The binder covers a patch formed by the target's N-terminal stretch, a neighbouring helix and strands, and a loop and helix much later in the chain. The target is a putative restriction endonuclease domain-containing protein from Acidobacteriota, possibly just one domain of it, and the binder is a nanobody. All structures and binding effects here are inferred by computation, not observed.

Target sequence: MALPQQFLPTISAEQYLEIERFSETRHEFLDGVVYAMAGESPDHSTICYNLSGITHAQLSSKPCRGFSPNMKVRAGIGGLYAYPDLMIVCGEAQFHDEQGDVLLNPTVIFEVLSPSTEKYDRGEKFRRYRTEIESLQDYVLVSQDQLRVEHHHREADGAWSQSEAIGKDGVIVLNSIDCTVPLAEVYRNTEAAK

Starting nanobody: QVQLVETGGGLVQPGGSLRLSCAASGFTFSDSMMGWARQVPGKGLEWVSYIHADGLIFYQDSVKGRFTISRDNAKSTVYLQMNSLKPEDTAVYYCATAKVDLDSGDVSNSWGQGTQVTVSS

Folding the sequences together gives this model.
């Protein structure tokens, strides 16, 4: 008997959350399919730390807060559940349920790019974020292997613009949260900055 | 070439137990998701259980609490312990792996030859 060549095991989002909450490692969920997250390089880790510091310092007087990479985001019920490298929420944070571990309404998402998932982060993941997360104003993609940050911003008419900053004198401005993100600070103490 | 070879099927009475084994070769077993699917008469092919490379496990609701999946990376073998078997568990059981590349969207499956499990008094 010929067996299918594209027959992925799937589960419900509720099953995923039930199991994921007790897992020792993190997994993302897309349309019923569970994926293990890639390992983290030293530069990935340092960039995440730097992004948190840059934004934390500038948000202290504002009604906004950041969430570390262990906080999940939901993009569409039963659709995408992921762990962005940093999320900022302005105003009241809204969650999937009383467990408080799945955020619904980030204003800004940062992703530090890894070679194995870079196209996905630019493509389908971003499509899910921009279509399902009404609150999202900025999506920021940070390269690990060069001083480059790609910035997607939601315009007043609902369209998304794209810009980039390159090199140690580059700067990204996030007007939605009134933060300035200098690339020199993003890449401080990384191999990419050398 | 990927090879998956199942053993351990057979005839068993309701309430009985069987242990299925699947010996794998031709790929990096320790990095792969492994699982068991079954072809139930009248229902088609369905996933029963699967185990990710890092040990995360899922079960179909109808077998949860009765079946236990496990893997031994040193032996490149995945197991399915089936307890409290019911007539509705009668099926051909296939060992399988599935791989998805999120960047390309490519999906592939590899299947064993299947082993018959019959639960009948």
């Amino acid at each position: 008997m010929a067996l299918p060549q594209q027959f992925l095991p799937t589960i419900s989002a509720e099953q995923y959350l039930e199991i994921e909450r007790f897992s020792e490692t993190r997994h993302e969920f897309l349309d019923g399919v569970v994926y293990a997250m890639a390992g983290e390089s030293p530069d990935h880790s340092t960039i995440c730390y730097n992004l948190s510091g840059i934004t934390h310092a500038q948000l202290s007087s504002k009604p906004c807060r950041g969430f570390s990479p262990n906080m999940k985001v939901r993009a569409g019920i039963g659709g995408l559940y992921a762990y962005p490298d940093l999320m900022i929420v302005c105003g009241e944070a809204q969650f999937h349920d009383e467990q408080g571990d799945v955020l619904l309404n980030p204003t800004v998402i940062f992703e530090v790019l890894s070679p194995s998932t870079e196209k996905y982060d630019r493509g389908e993941k971003f499509r899910r974020y921009r279509t399902e997360i009404e609150s999202l104003q900025d999506y920021v993609l940070v390269s690990q292997d060069q001083l480059r940050v790609e910035h997607h911003h939601r315009e007043a008419d609902g369209a998304w613009s794209q810009s980039e900053a390159i090199g140690k004198d580059g700067v990204i401005v996030l007007n939605s949260i009134d933060c300035t993100v200098p690339l020199a600070e993003v890449y401080r103490n990384t191999e990419a900055a050398k | 070439q990927v090879q998956l070879v199942e053993t351990g099927g057979g005839l068993v009475q309701p309430g009985g137990s069987l242990r299925l084994s699947c010996a794998a070769s031709g790929f990096t077993f320790s990095d792969s998701m492994m699982g068991w699917a079954r072809q139930v008469p009248g229902k088609g092919l369905e996933w029963v259980s699967y185990i990710h490379a890092d040990g995360l496990i899922f079960y179909q609701d109808s077998v949860k609490g009765r079946f236990t999946i496990s893997r031994d990376n040193a032996k490149s073998t995945v197991y399915l312990q089936m307890n409290s078997l019911k007539p509705e568990d009668t099926a051909v059981y296939y060992c399988a792996t599935a791989k998805v590349d999120l960047d390309s969207g490519d999906v592939s499956n590899s299947w064993g030859q299947g082993t018959q499990v019959t639960v009948s008094s």

Numbering runs sequentially along each chain, not by an antibody scheme. Initially, the binder's framework lies against target L3 to P9, CDR2 covers target I19, H27 and V34, and CDR3 reaches target Y35 and Y120. Every substitution is in the binder, and each mutant is built from and compared with the reference, the best design so far.

Does L56I+A98L+D103W disrupt association with the target? Yes, predicted association is severely disrupted. In CDR2, I56 still touches target I19 and H27, and in CDR3, L98 rests on target P9. W103, also in CDR3, loses aspartate's contact with target K119 and its hydrogen bond to the Y120 backbone, bonding to the S116 backbone instead. Losing an acid beside a lysine may matter, but no substitution is tested alone.

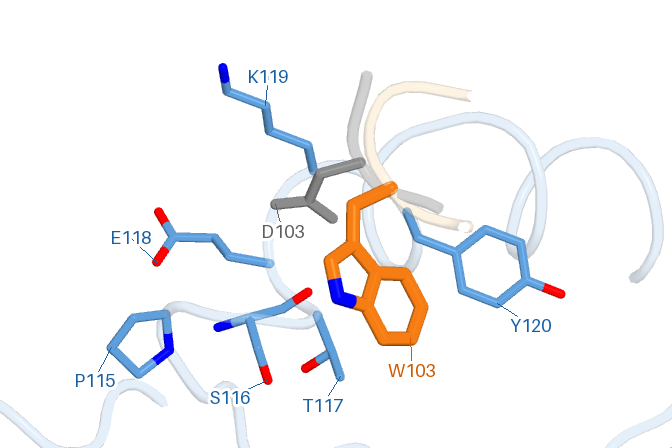
D103W beside target S116, T117, K119 and Y120, with the old side chain gray, the new one orange and target residues blue. Here and below, any dashes link polar atoms that lie close in one sampled model; the text goes by what most predictions agree on, which may be fewer bonds.

Is D54Y+L102V likely to harm binding? Yes, it is predicted to be very harmful. In the reference, CDR2's D54 hydrogen-bonds to target T25 and H27, while CDR3's L102 lies against target Y35 and Y120. The mutant has no reliable pose, so one can only infer that tyrosine is too bulky for the polar site, valine too short for the aromatic one, or both.

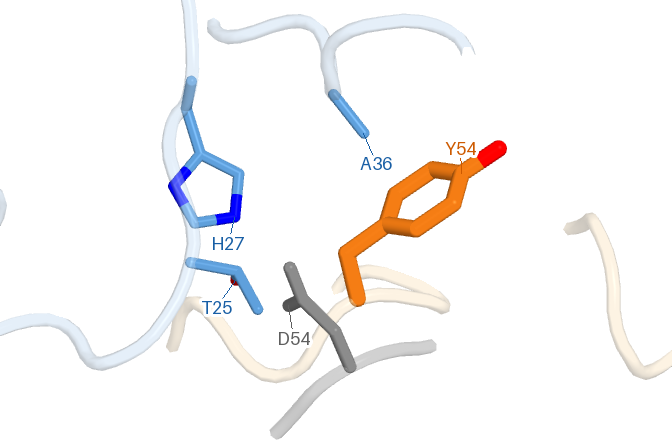
D54Y near target T25, H27 and A36.

Does H52F+A98Y give better affinity than the reference has? Yes, predicted affinity is better. In CDR2, H52 touched only target V34, whereas F52 adds H27 and Y35. In CDR3, alanine hardly reached target L8 and P9, but Y98 sits against both. Although binder D54 loses its packing against H27, the two rings plausibly fill underused space. Both are carried forward, with the credit undivided.

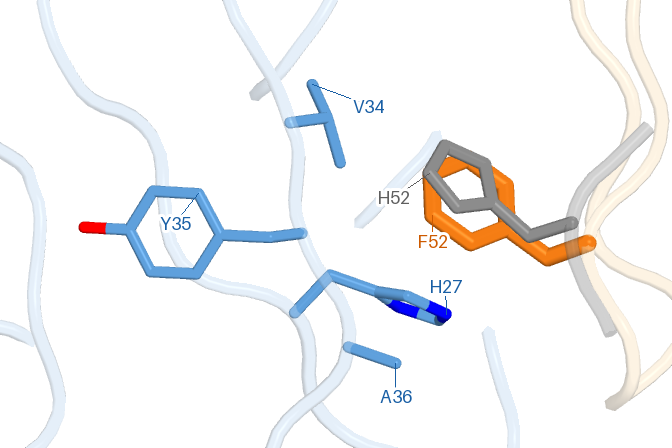
H52F beside target H27, V34 and Y35.

Before V107L goes on an order sheet, is it expected to hurt binding? No, it is predicted to help. This CDR3 residue keeps target L8 and gives up Q6. Elsewhere, binder W47 trades target F7 for I11 and a hydrogen bond to the T10 backbone, L102 gains target L30, and W111 loses target P4. The benefit may come from this resettling around the longer side chain. L107 joins the reference.

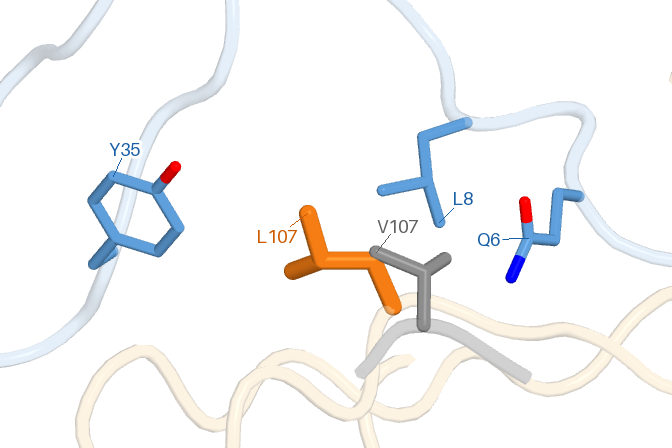
V107L near target Q6, L8 and Y35.

Does L56E disrupt association? Yes, modelled association is badly disrupted. Leucine lay against target I19 and H27; glutamate keeps H27 and hydrogen-bonds to S23, but leaves I19. Binder M33, L102 and N109 also lose interactions. In this setting, the new polar bond apparently fails to repay the lost hydrophobic contact.

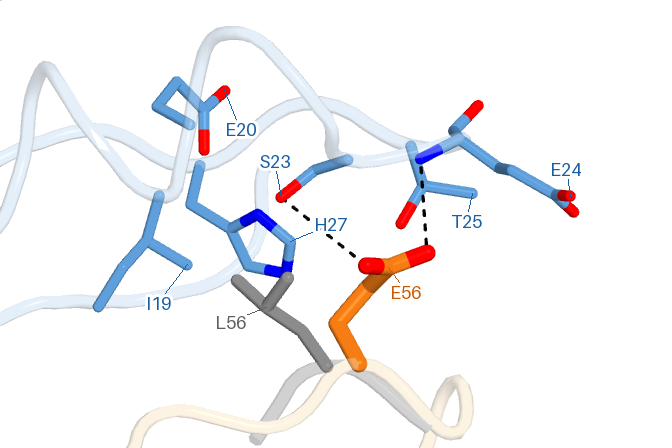
L56E among target I19, S23 and H27.

Is L56E+V100L+N109D likely to be harmful? Yes, it is likely harmful to predicted binding. E56 again leaves target I19, now bonding to the E24 backbone. In CDR3, L100 adds target L30 to valine's V33 and Y35, but D109 only grazes F7 and L8, losing asparagine's hydrogen bonds to the backbone of target Q5 to F7. The pose shifts, bringing binder D61 near target E18. Those lost bonds and the neighbouring acids may outweigh the added packing.

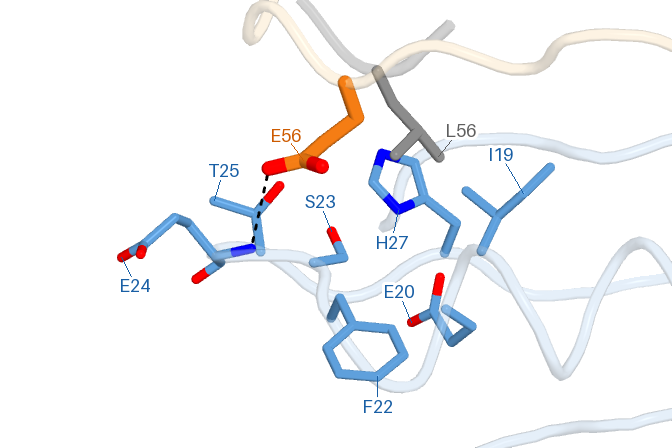
L56E near target S23, E24 and H27.

Does M33T+L56E+N109D improve on the reference's affinity? Yes, computed affinity is better. In CDR1, methionine touched target P9, while T33 makes no lasting contact. The pose shifts: D109 exchanges asparagine's bonds for one to the target L8 backbone, binder L45 moves onto target P9, and Y50 gains target L8 and I11. E56 bonds to the backbone of target E24 despite their like charges.

Relative to the previous mutant, this one has T33 and retains V100, so either could explain the difference. Perhaps the smaller threonine leaves room for the N-terminal stretch to settle differently. All three substitutions are carried forward.

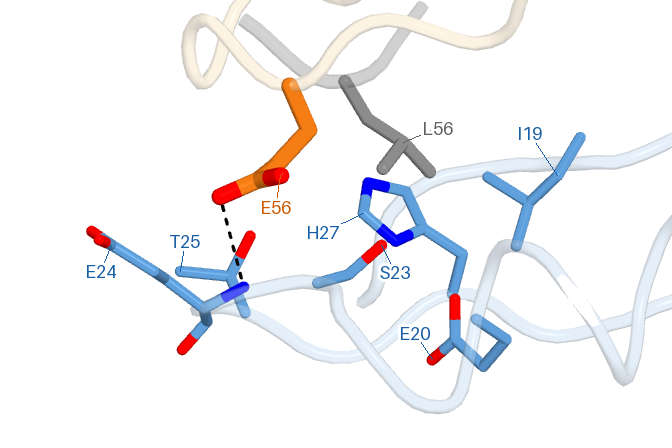
L56E alongside target I19, S23, E24 and H27.

Would ordering D54G+Y98T+D109E mean weaker binding? Yes, predicted binding suffers greatly, and no dependable pose emerges. Glycine removes the side chain that bonded to target T25 and H27. Threonine replaces a ring that now touches target L8 and V33 and bonds to the V34 backbone. Glutamate lengthens the acid bonded to the L8 backbone. Any of these could be responsible.

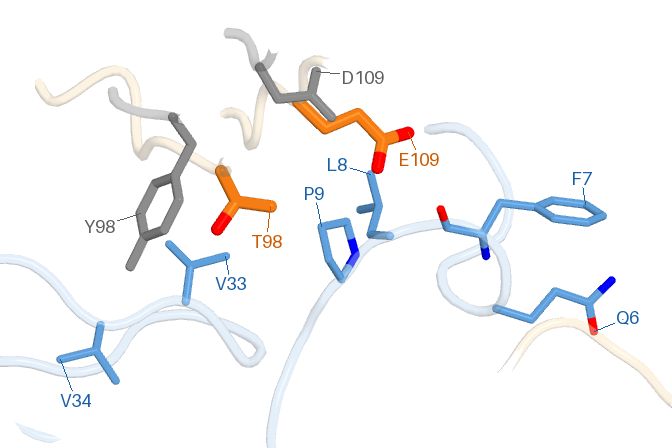
Y98T+D109E near target L8, P9, V33 and V34.

Does L102W disrupt association? Yes, association is predicted to weaken. Tryptophan keeps leucine's contacts with target Y35 and Y120 and adds T117. However, its binder neighbour D103 loses T117 and its hydrogen bonds to the target K119 and Y120 backbone. The large ring seems to gain its contact at the aspartate's expense.

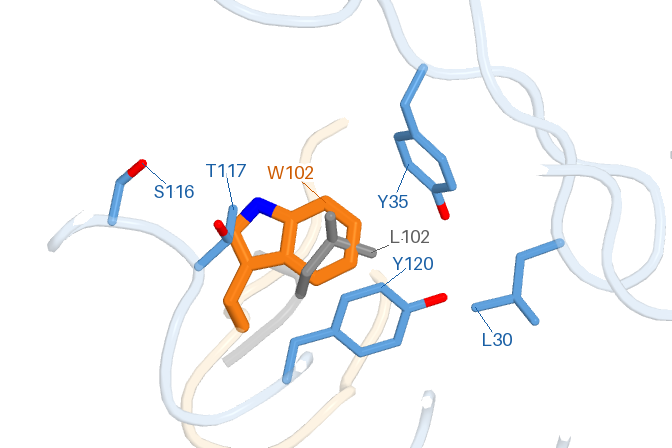
L102W among target Y35, T117 and Y120.

Is Y98L+V100M likely to harm binding? Yes, the predicted harm is large. L98 only brushes target V33, losing L8 and the V34 backbone bond. M100 extends valine's contact with target Y35 to L30 and V33, while binder D103 loses its bond to target K119. Extra packing at position 100 apparently cannot replace what tyrosine supplied, though methionine may carry its own cost.

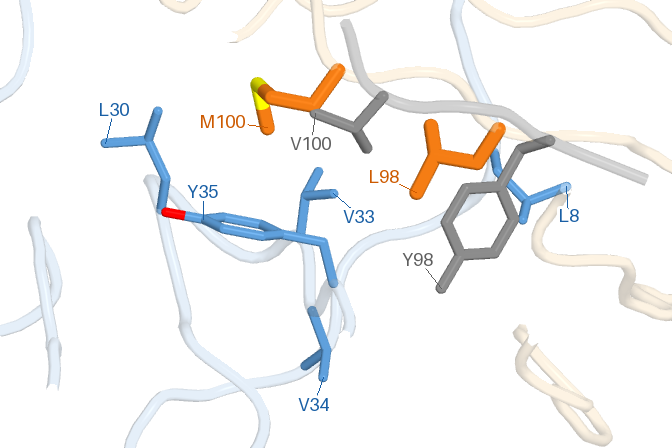
Y98L+V100M near target L8, L30, V33, V34 and Y35.

Does Y59F+L102I+D109G give better affinity than the reference? No, predicted affinity is far poorer. CDR2 position 59 scarcely meets target I19 with either ring, and I102 preserves contact with target Y35 and Y120. G109 loses the bond to the target L8 backbone, while binder L45 leaves target P9 and Y98 leaves V33. Glycine is a reasonable suspect, since it may loosen CDR3, but its effect is not isolated.

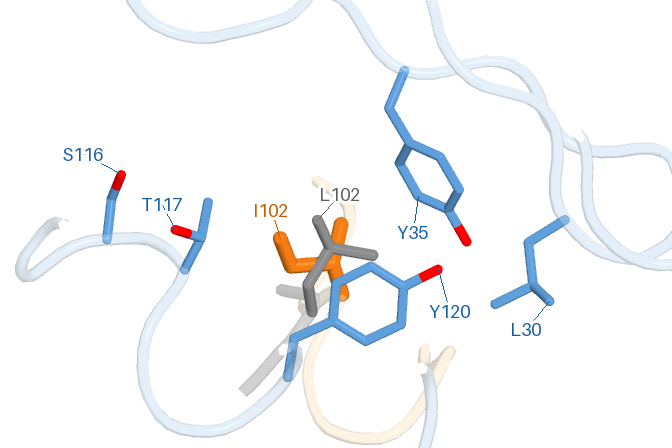
L102I beside target Y35 and Y120.

If Y50V+E56R+L102M were ordered, should binding be expected to suffer? Yes, heavily, and the model finds no trustworthy pose. Valine removes the CDR2 ring that covered target L8 and I11, arginine reverses the charge beside target E24, and methionine replaces the leucine against Y35 and Y120. Arginine might seem suited to an acidic neighbour, but this combination cannot show whether it is.

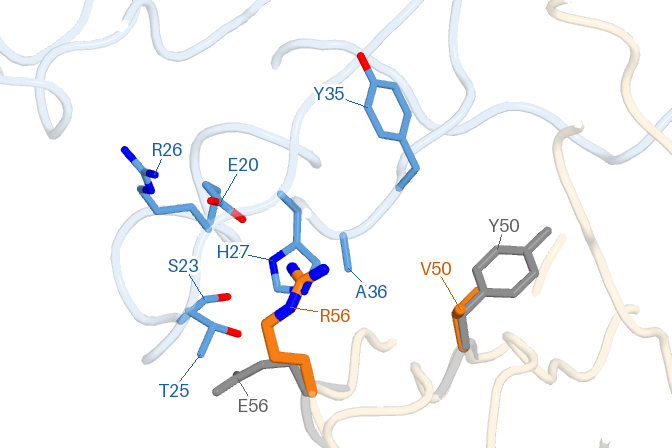
Y50V+E56R laid onto the reference pose, near target E20, S23, H27 and Y35.

Does E56L+Y98F disrupt association? Yes, computed association is strongly disrupted. The restored leucine regains target I19 but loses the E24 backbone bond. F98, lacking tyrosine's hydroxyl, loses the V34 backbone bond and moves from target L8 and V33 to P9. The pose shifts, with binder L45 returning to target P4. The two lost bonds may have helped hold the reference's arrangement.

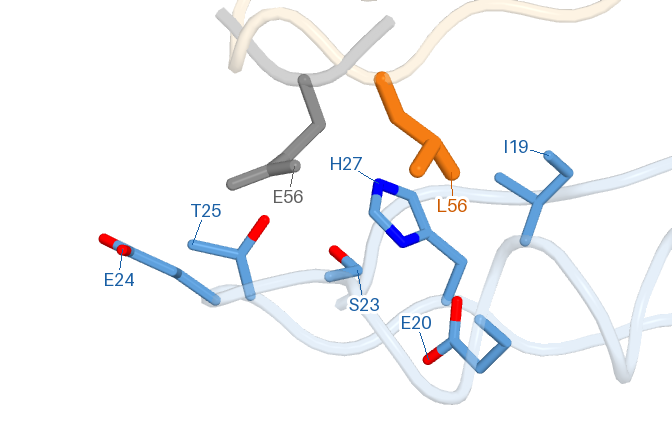
E56L among target I19, S23, E24 and H27.

Is Y50P likely to be harmful? Yes, it is predicted to be highly harmful. Proline touches target P9 in place of L8 and I11. Binder F58 picks up I11, but L45 loses target P9 and Q60 loses its hydrogen bond to target Q15. Proline probably covers too little of this hydrophobic surface and may distort the binder's strand.

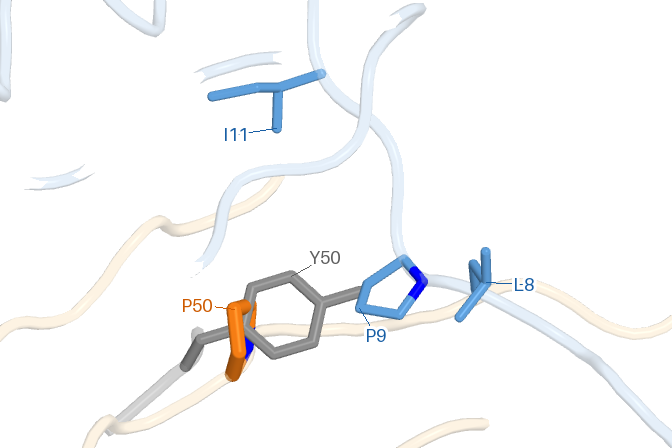
Y50P near target L8, P9 and I11.

Does F52L give better affinity than the reference has? No, modelled affinity is much poorer. Leucine keeps target V34 but loses H27. Nearby, binder Y50 leaves target L8, and E56 exchanges its E24 backbone bond for one to S23. Hydrophobicity alone seems insufficient: phenylalanine's broad ring probably spans H27 and V34 and steadies its neighbours.

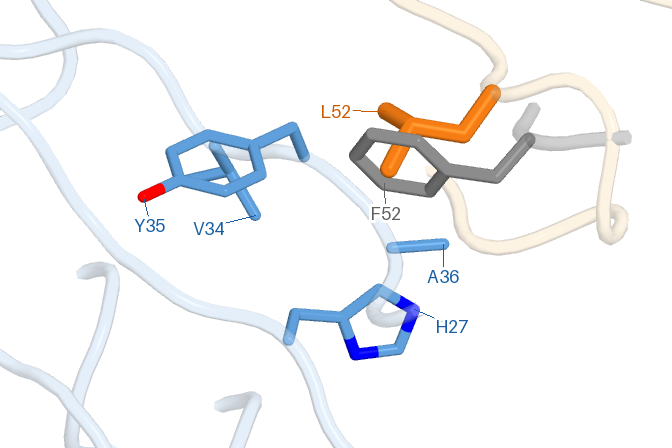
F52L beside target H27 and V34.

The best design overall is the last reference, carrying M33T+H52F+L56E+A98Y+V107L+N109D. It is predicted to bind far better than the start, with a confidently modelled interface.

Final nanobody: QVQLVETGGGLVQPGGSLRLSCAASGFTFSDSTMGWARQVPGKGLEWVSYIFADGEIFYQDSVKGRFTISRDNAKSTVYLQMNSLKPEDTAVYYCATYKVDLDSGDLSDSWGQGTQVTVSS

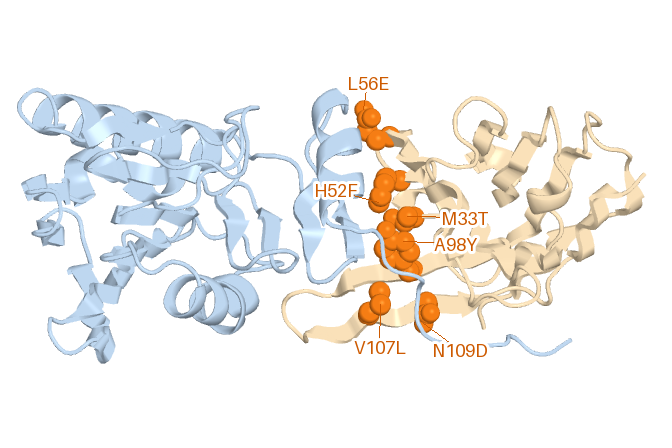
The final complex, with the target pale blue, the binder pale orange and side chains that differ from the start as orange spheres.

For this target, the predictions favor hydrophobic cover over L8, P9 and I11, supplied by binder L45, W47, Y50, L107 and W111. They favor phenylalanine at binder position 52, across target H27 and V34, with F58 covering the nearby helix. Tyrosine is preferred at 98, where it both packs and hydrogen-bonds. Against target Y35 and Y120, binder V100 and L102 appear large enough.

The favored polar contacts come from binder D54 to target T25 and H27, D103 to the K119 and Y120 backbone, and D109 to the L8 backbone, although these positions were only changed in combinations. E56 is favored only in company with T33 and D109. The predictions argue against proline at 50, leucine at 52, tryptophan at 102 and glutamate introduced alone at 56, and they suggest caution with any added bulk that displaces a neighbour's hydrogen bonds.